Reshaping a minibinder against a Vitreoscilla acetyltransferase

How can a small protein hold a surface that is part exposed backbone, part greasy side chain and part charge? That was the problem posed by this acetyltransferase from Vitreoscilla. The site offered the edge of a β-strand, next to aromatic rings interspersed with acidic and basic groups, each of which would need a suitable partner if it gave up its water.

The target sequence was: MLMRPANGDDLPQLAALEAACNPHPWTLKQLQQSLAQDSIDVIEHDGHIVAMLVSKSLFAEAEIYLINTAVTFRRQGLAKQLIAYLQQHNQRIFLEVRASNRTAQCAYASLGFQQIAIRRAYYVCDEGREDALILEWSC

The starting binder, of 63 residues, was: MEPIDVEYEVDENGERVPYATWYWDPETGILTIDYHPENFEPPSEPDRGLLERVLRHHRRFRR

A model of the two together, with the target as the first chain:
Amino acid sequence: MLMRPANGDDLPQLAALEAACNPHPWTLKQLQQSLAQDSIDVIEHDGHIVAMLVSKSLFAEAEIYLINTAVTFRRQGLAKQLIAYLQQHNQRIFLEVRASNRTAQCAYASLGFQQIAIRRAYYVCDEGREDALILEWSC
Amino acid sequence: MEPIDVEYEVDENGERVPYATWYWDPETGILTIDYHPENFEPPSEPDRGLLERVLRHHRRFRR
Repeated sequence: MLMRPANGDDLPQLAALEAACNPHPWTLKQLQQSLAQDSIDVIEHDGHIVAMLVSKSLFAEAEIYLINTAVTFRRQGLAKQLIAYLQQHNQRIFLEVRASNRTAQCAYASLGFQQIAIRRAYYVCDEGREDALILEWSC
Repeated sequence: MEPIDVEYEVDENGERVPYATWYWDPETGILTIDYHPENFEPPSEPDRGLLERVLRHHRRFRR
């Protein structure tokens, strides 16, 4: 498996991975704009993008906007590898996670993230809205 | 708990309406952002200004 920055030729695979992972996926236009203004790091296996992380860094502080892992490649530590790469280059990392996503919350806690804020009723869900937790990691 | 900040936006009639109310909990160190549902629509993309606003409030109230 190879970790590398994404480029414009990757856009169809990024969109497919996002659509497979997110019931409310980013549009192709949003991903294209993100390629121009953010950092997108990917893990490639046999010519296929199987994980992606969208982030923006400034002065050793980073915000993660999106993390996806292909369903068949989950539980292999790919998301943790992408986050660990970001931890090597930053002093602080921030992200948001749905309150209902306990699996992701546990994974972030194991990487040293802690909650610093909550956005009440921020995300749309089946029962109306749910909270978004804002987590921070610092070295 | 008293609000530490209230954010406003301009509605379709040109009037300022409350958009989000911020609270600080000194015991936990956790910020709460309470959105006003009549005046709030979640964005379709990341809130790219969020980090700056969170850090600004944390620097003011962090122990």

Nothing was measured in a laboratory: structures and outcomes alike were computed. Each step was built on the current lead, the best design up to then, and compared with it.

We began with Leu31→Arg + Leu50→Ile + Arg62→Lys. Leu31, on the binder's strand, made backbone hydrogen bonds to target Ile116 and Ile118 and lay against Ala117. In the helix, Leu50 touched target Glu96, Arg119 and Ile134, and Arg62 sat near the like charge of target Arg92. This binder was predicted to be weaker than the current lead. Arg31 kept its contacts, Ile50 exchanged target Glu96 for Glu63, and Lys62 preserved the repulsion, so no single cause stood out.

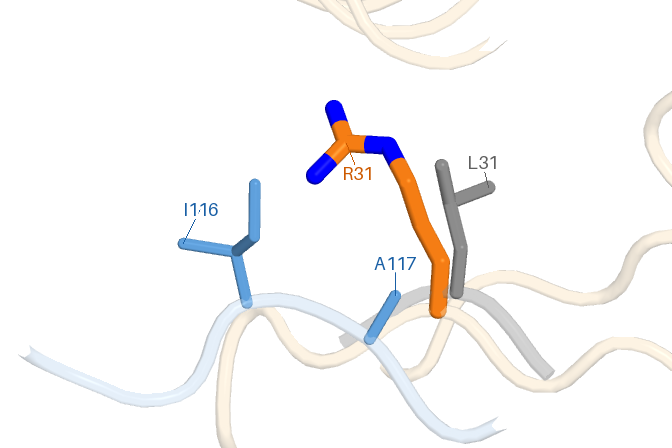
Leu31→Arg beside target Ile116 and Ala117, with the old side chain gray, the new one orange and target residues blue. Throughout, dashed lines are the polar contacts of just the one model drawn; the text goes by what most predictions agree on, which may be fewer bonds.

Next came Leu51→Phe + Leu55→Arg, both in the helix. Both leucines touched target Phe94, and Leu51 also met target Glu63. Predicted binding strength rose. Phe51 additionally reached target Leu95 and Ile134, while Arg55 stayed on Phe94 and formed a salt bridge with target Glu61. The ring probably filled the hydrophobic patch better, and arginine suited its acidic rim. Both replacements were carried forward.

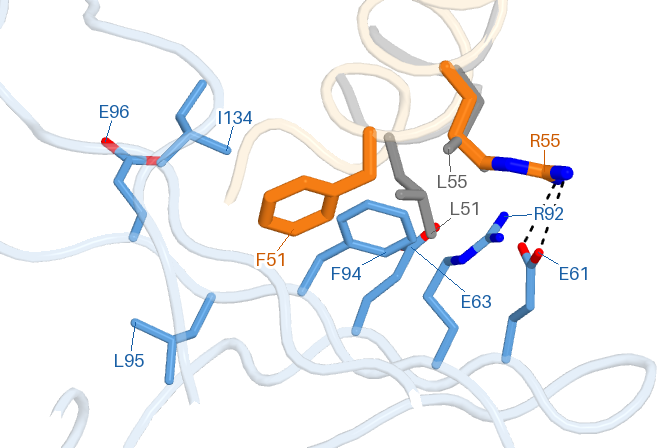
Leu51→Phe + Leu55→Arg among target Glu61, Glu63, Phe94, Leu95 and Ile134.

The third step was Ile33→Asp + Pro46→Ile. Ile33 paired its backbone with target Ile118 and Arg120 and leaned on Arg119; Pro46, in the loop, rested on target Trp26 and Tyr65. The change was predicted to be highly detrimental, and no reliable complex emerged. Aspartate favors strands poorly and is costly to bury, though losing the rigid proline may also have mattered.

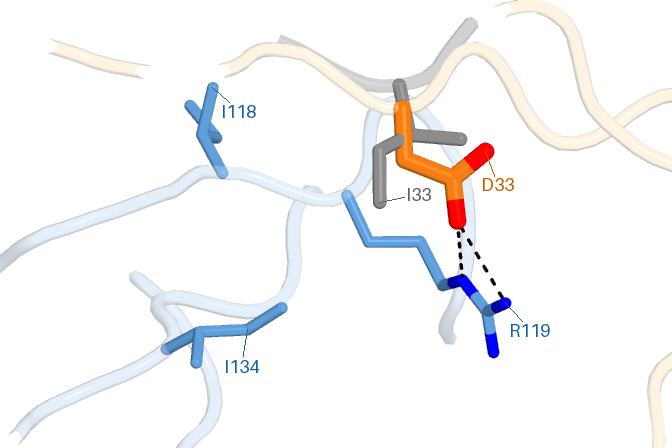
Ile33→Asp with target Ile118, Arg119 and Ile134.

In Tyr35→Ile + Arg48→Gln, the strand's tyrosine had hydrogen-bonded to target Arg119 and packed against it and Tyr122. The loop's arginine had made a salt bridge with target Asp38 and touched Tyr65. The modelled interaction was much poorer. Ile35 retained only Tyr122, and Gln48 found no lasting partner. Removing two polar anchors together was the likely cost.

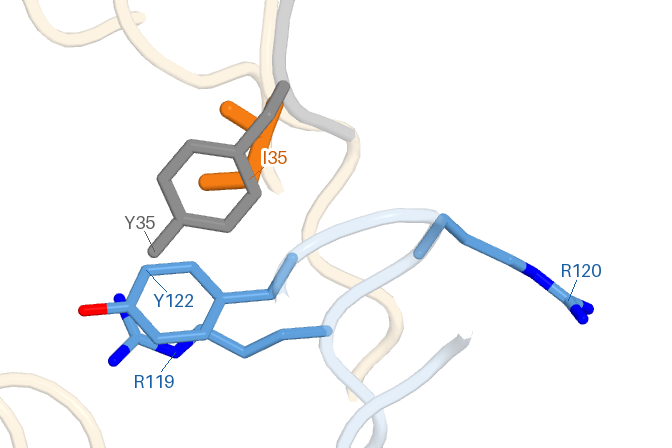
Tyr35→Ile with target Arg119, Arg120 and Tyr122.

Then came Leu31→Val + Pro37→Tyr + Ser44→Ile. Leu31 held the target's strand; in the loop, Pro37 touched target Arg129 and Ser44 grazed target Trp26 and Gln30. Predicted affinity was about maintained, and the lead stayed. Val31 kept the pairing, Tyr37 added a hydrogen bond to the backbone of target Ala121, and Ile44 made no stable contact. Binder Phe40 left target Tyr122, so gains and losses may have cancelled.

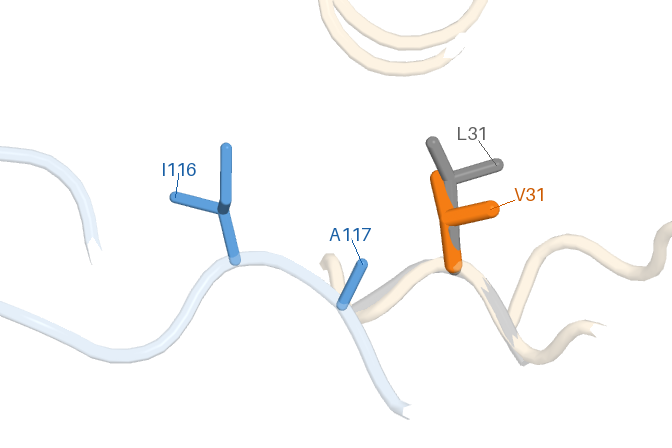
Leu31→Val beside target Ile116 and Ala117.

The sixth step was Leu31→Lys + Pro43→His + Phe51→Trp. Besides the strand-pairing leucine, it replaced a proline that brushed target Tyr122 and the ring on the Phe94 patch. It was predicted to lose heavily to the current lead. Lys31 kept the pairing and His43 gained backbone bonds to target Tyr122 and Val124, but Trp51, though bonded to target Glu63, lost Leu95 and Ile134. The new hydrogen bonds apparently did not make up for poorer packing.

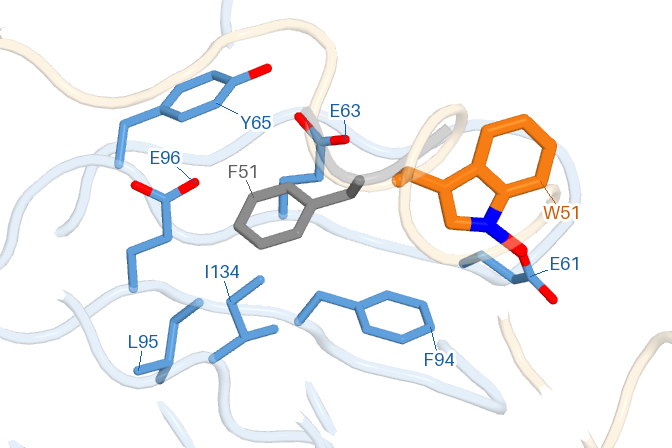
Phe51→Trp among target Glu63, Phe94, Leu95 and Ile134.

Leu31→Phe + Tyr35→Phe + Phe51→Trp altered the residues facing target Ala117, Arg119 and Phe94, respectively. This binder was expected to be weaker than the lead. Phe31 kept its contacts, and this time Trp51 kept the whole patch and hydrogen-bonded to target Glu63. Phe35, however, lacked the hydroxyl and lost target Arg119, a plausible reason for the decline.

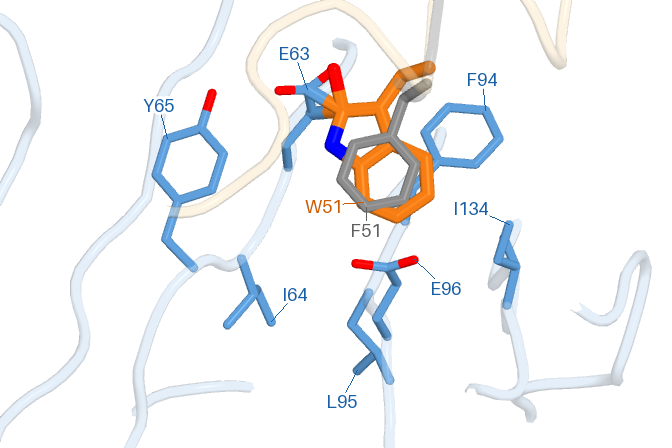
Phe51→Trp with target Glu63, Tyr65, Phe94, Leu95 and Ile134.

Leu31→Ile + Pro46→Lys + Phe51→Leu followed, at positions touching target Ala117, the Trp26 and Tyr65 pair, and the Phe94 patch. Computed binding strength was lower. Ile31 behaved like leucine. Lys46 gained a salt bridge to target Glu96 but left Trp26, and Leu51 no longer reached target Leu95. The lost packing may have outweighed the new charge pair.

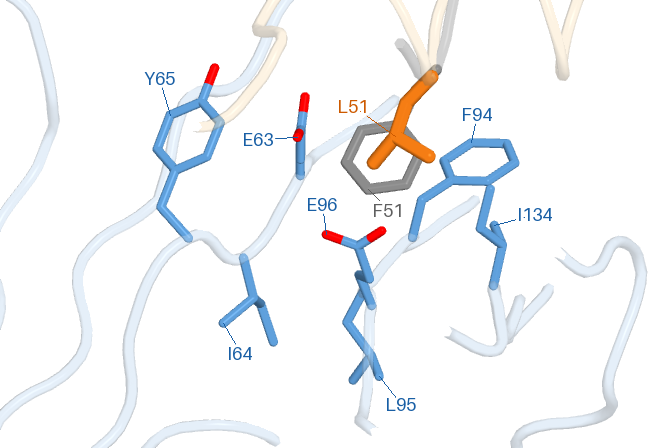
Phe51→Leu with target Glu63, Phe94, Leu95 and Ile134.

The ninth step was Leu31→Ser + Pro42→Leu + Ser44→Asp. Leu31 covered target Ala117, Pro42 touched target Val124, and Ser44 skimmed target Trp26 and Gln30. The combination was predicted to be very harmful. Ser31 kept the backbone bonds but lost Ala117, Leu42 moved to target Tyr122, and Asp44 engaged nothing consistently. Less cover on the strand and a looser loop were both possible causes.

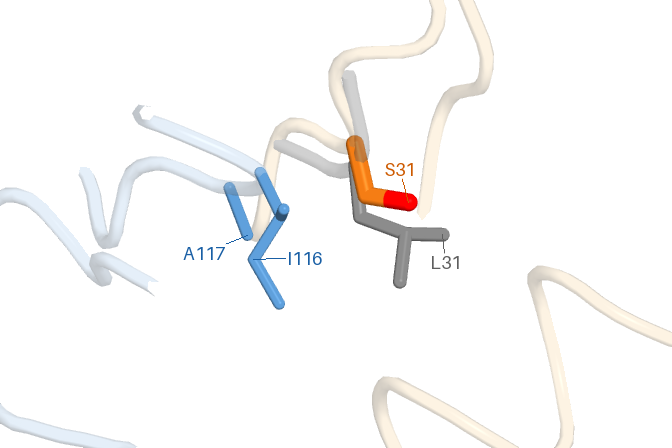
Leu31→Ser beside target Ile116 and Ala117.

With Phe40→Met + Arg48→Gln + Leu50→Gln, we replaced the partners of target Tyr122, of Asp38 and Tyr65, and of Arg119 and Ile134, respectively. The modelled interaction was far worse than the lead's. Met40 lost its hold, both glutamines made only glancing contacts, and binder Pro46 came off target Trp26 and Tyr65. Flexible, neutral side chains seemingly replaced neither the packing nor the salt bridge.

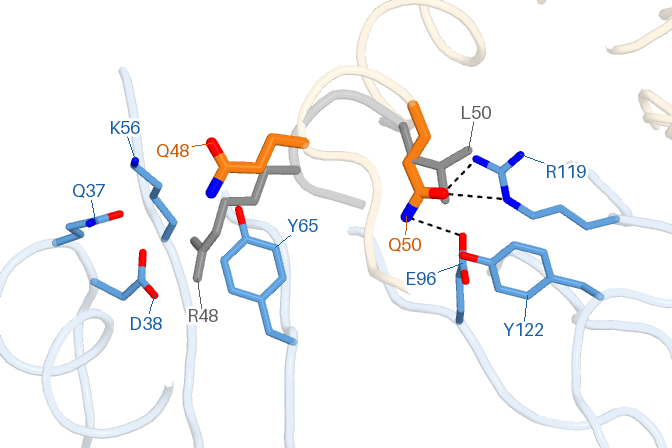
Arg48→Gln + Leu50→Gln near target Asp38, Lys56, Tyr65, Glu96 and Arg119.

Next was Leu31→Lys + Ile33→Tyr + Arg55→His, changing both residues that paired with the target's strand and the one bridging to target Glu61. Predicted affinity fell sharply, and the binder could not be placed with confidence. Lys31 had paired normally before, so suspicion fell more on a bulky ring at 33 or the missing charge at 55.

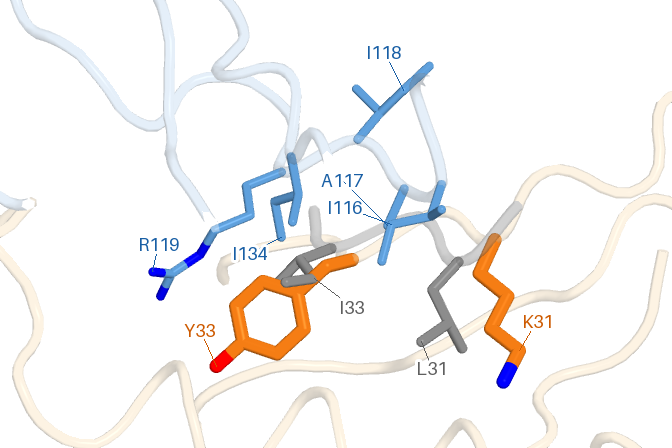
Ile33→Tyr + Leu31→Lys along target Ile116, Ala117, Ile118 and Arg119.

The twelfth step was Leu31→Val + Glu45→Arg + Arg48→Phe. Leu31 lay on target Ala117, Glu45 in the loop hardly reached target Gln30, and Arg48 held target Asp38 and Tyr65. The variant was predicted to beat the current lead. Val31 kept the pairing and Phe48 had no persistent contact, but Arg45 took over the Asp38 salt bridge and packed on target Trp26 and Tyr65, despite nearby target Lys56. This relocated charge may explain why losing Arg48 was tolerated here, unlike in the glutamine variants. All three replacements were carried forward.

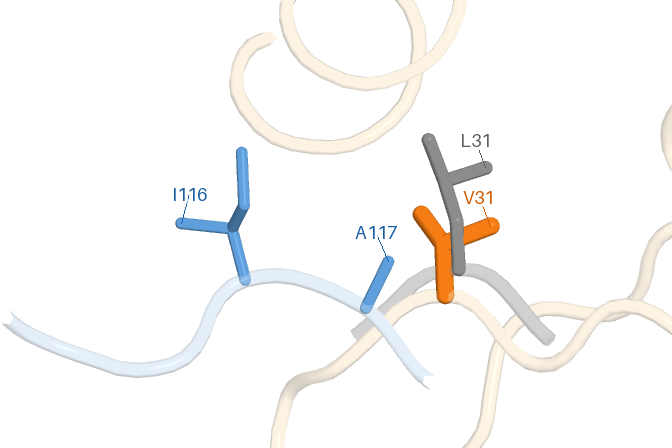
Leu31→Val against target Ile116 and Ala117.

On that lead we tried Val31→Leu + Pro42→Ala + Leu50→Met, where the old residues touched target Ala117, Tyr122 and Arg119, respectively. This binder was predicted to be much weaker. Leu31 kept the pairing and Met50 added target Ile134, but Ala42 only brushed Tyr122, and binder Ile30 lost target Ile116 and Ile118. Both loop and strand may have been seated less well.

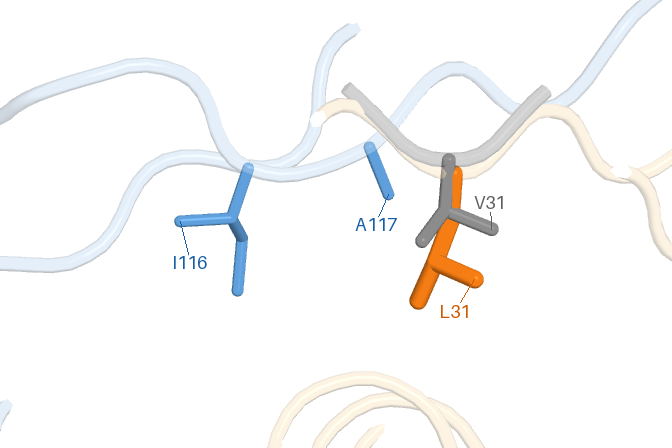
Val31→Leu beside target Ile116 and Ala117.

Arg45→Gln + Arg55→Lys came next. Arg45 held target Asp38, Trp26 and Tyr65; Arg55 by now lay on target Arg92 and Phe94 and bridged to Glu136. Computed binding strength dropped. Gln45 made only a hydrogen bond to target Gln30, while Lys55 kept Phe94 and paired with target Glu61 instead. Position 45 gave up more and seemed the likelier cause.

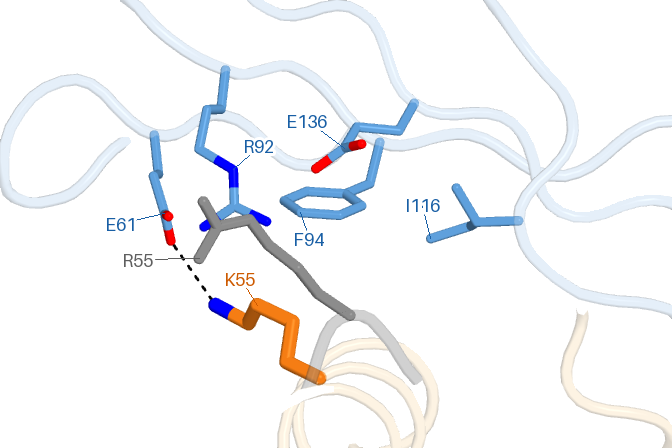
Arg55→Lys among target Glu61, Arg92, Phe94 and Glu136.

In Thr32→Asn + Phe40→Leu + Phe51→Leu, the strand's threonine had touched target Ile118 and Arg120. Phe40 had met target Tyr122 and, through a backbone bond, Arg129, while Phe51 filled the Phe94 patch. The change was predicted to be strongly detrimental. Asn32 lost Arg120, Leu40 disengaged, and Leu51 fell short of target Leu95 and Glu96. Thinner packing in three places probably added up.

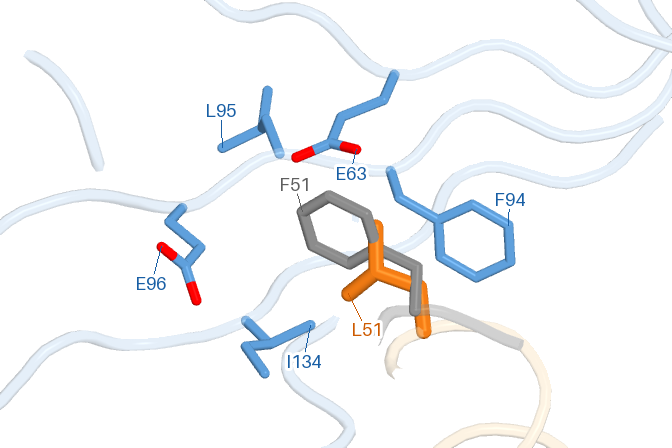
Phe51→Leu among target Glu63, Phe94, Leu95, Glu96 and Ile134.

The sixteenth step was Pro37→Tyr + Asp47→Glu + His58→Phe. Neither loop residue had a regular partner in this lead, and His58, in the helix, touched target Ile116. The modelled interaction was worse. Yet Tyr37 engaged target Ala121 and Arg129, Glu47 bridged to target Arg119, and Phe58 kept Ile116. Binder Thr32 and Phe40 lost target Ile118 and Tyr122, respectively, but the contacts gave no clear explanation.

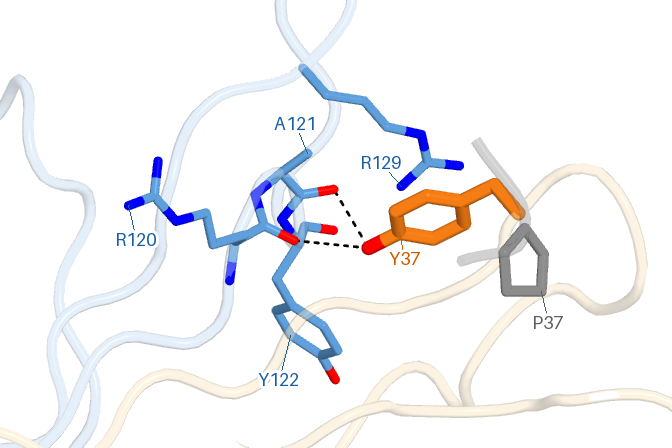
Pro37→Tyr near target Arg120, Ala121, Tyr122 and Arg129.

Then came Ile33→Phe + Arg55→Gln + His58→Phe, replacing residues that met the target's strand at Arg119, its Phe94 and Glu136, and its Ile116. Predicted affinity decreased greatly, with no trustworthy bound arrangement. All three different replacements of Ile33 had now coincided with that result, suggesting a need for a compact, branched hydrophobe, although none was tested alone.

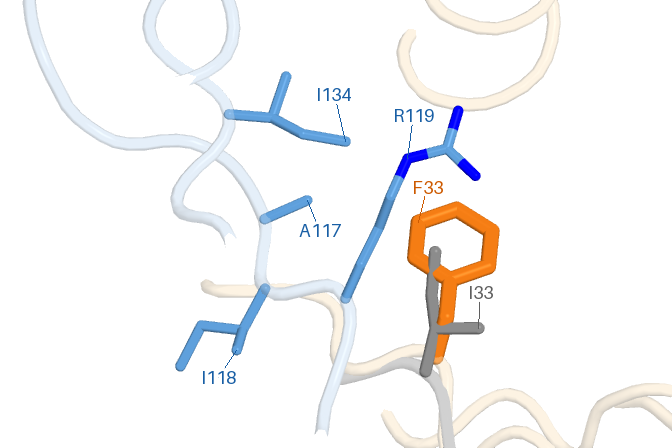
Ile33→Phe with target Ala117, Ile118, Arg119 and Ile134.

Val31→Leu + Asp34→Glu + Glu38→Pro changed the strand's contact with target Ala117, its salt bridge to target Arg120, and a loop backbone bond to target Arg129. It was predicted to lose by a wide margin. Leu31 and Glu34 kept their partners, but Pro38 lost Arg129, perhaps because proline constrains the backbone and has no amide hydrogen. As with the previous return to Leu31, binder Ile30 also left target Ile118.

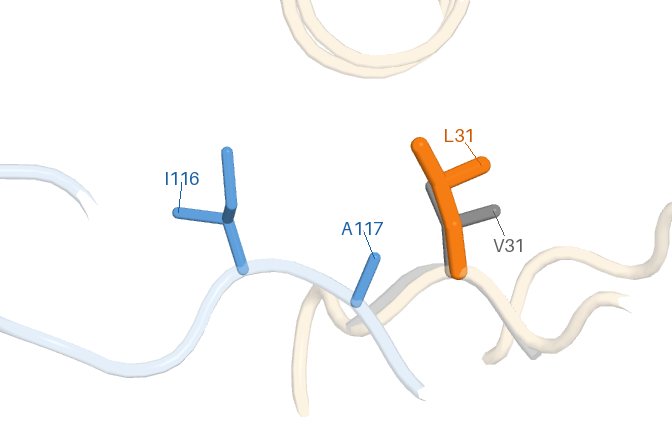
Val31→Leu against target Ile116 and Ala117.

The nineteenth step was Pro37→Tyr + Ser44→Ile + Asp47→Glu. Pro37 and Asp47 had no steady partners, while Ser44 touched target Trp26 and hydrogen-bonded to Gln30. This binder was predicted to be stronger than the current lead, and it took over. Tyr37 and Glu47 stayed unengaged, whereas Ile44 packed against both Trp26 and Gln30. That hydrophobic contact was the plausible gain, though it depended on context: on the earlier lead, Ile44 had found no partner in a variant that merely tied.

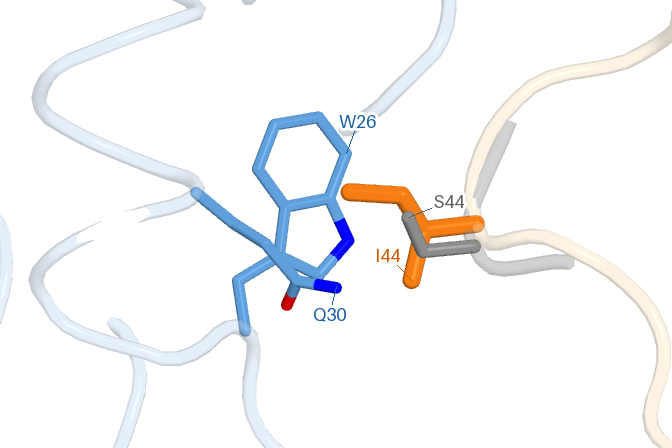
Ser44→Ile with target Trp26 and Gln30.

That design was the best overall, with a confidently modelled interface and predicted binding far better than the starting binder's. It carried Leu31→Val + Pro37→Tyr + Ser44→Ile + Glu45→Arg + Asp47→Glu + Arg48→Phe + Leu51→Phe + Leu55→Arg.

Its sequence was: MEPIDVEYEVDENGERVPYATWYWDPETGIVTIDYHYENFEPPIRPEFGLFERVRRHHRRFRR

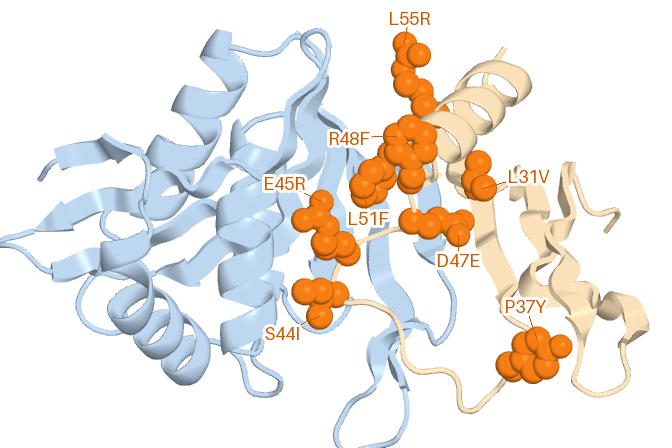
The final complex, with the target pale blue, the binder pale orange and side chains that differ from the start as orange spheres.

So what did this target want? With the caution that replacements always came in groups, the predictions favored a strand paired with target Ile116 to Arg120, carrying compact, branched side chains at binder positions 31 and 33 and a tyrosine at 35 to hydrogen-bond with target Arg119. In the loop, they favored Phe40 and Pro42 against target Tyr122, a hydrophobe at 44 beside target Trp26, and an arginine within reach of target Asp38, finally supplied by position 45. In the helix, they favored phenylalanine at 51 on the target's Phe94 patch and arginine at 55 at its acidic rim.

They disfavored designs with a charge or a ring at binder position 33, no hydroxyl at 35, proline at 38, a smaller or larger residue than phenylalanine at 51, or no partner for target Asp38. Added hydrogen bonds and salt bridges were seldom predicted to help when existing packing was lost with them.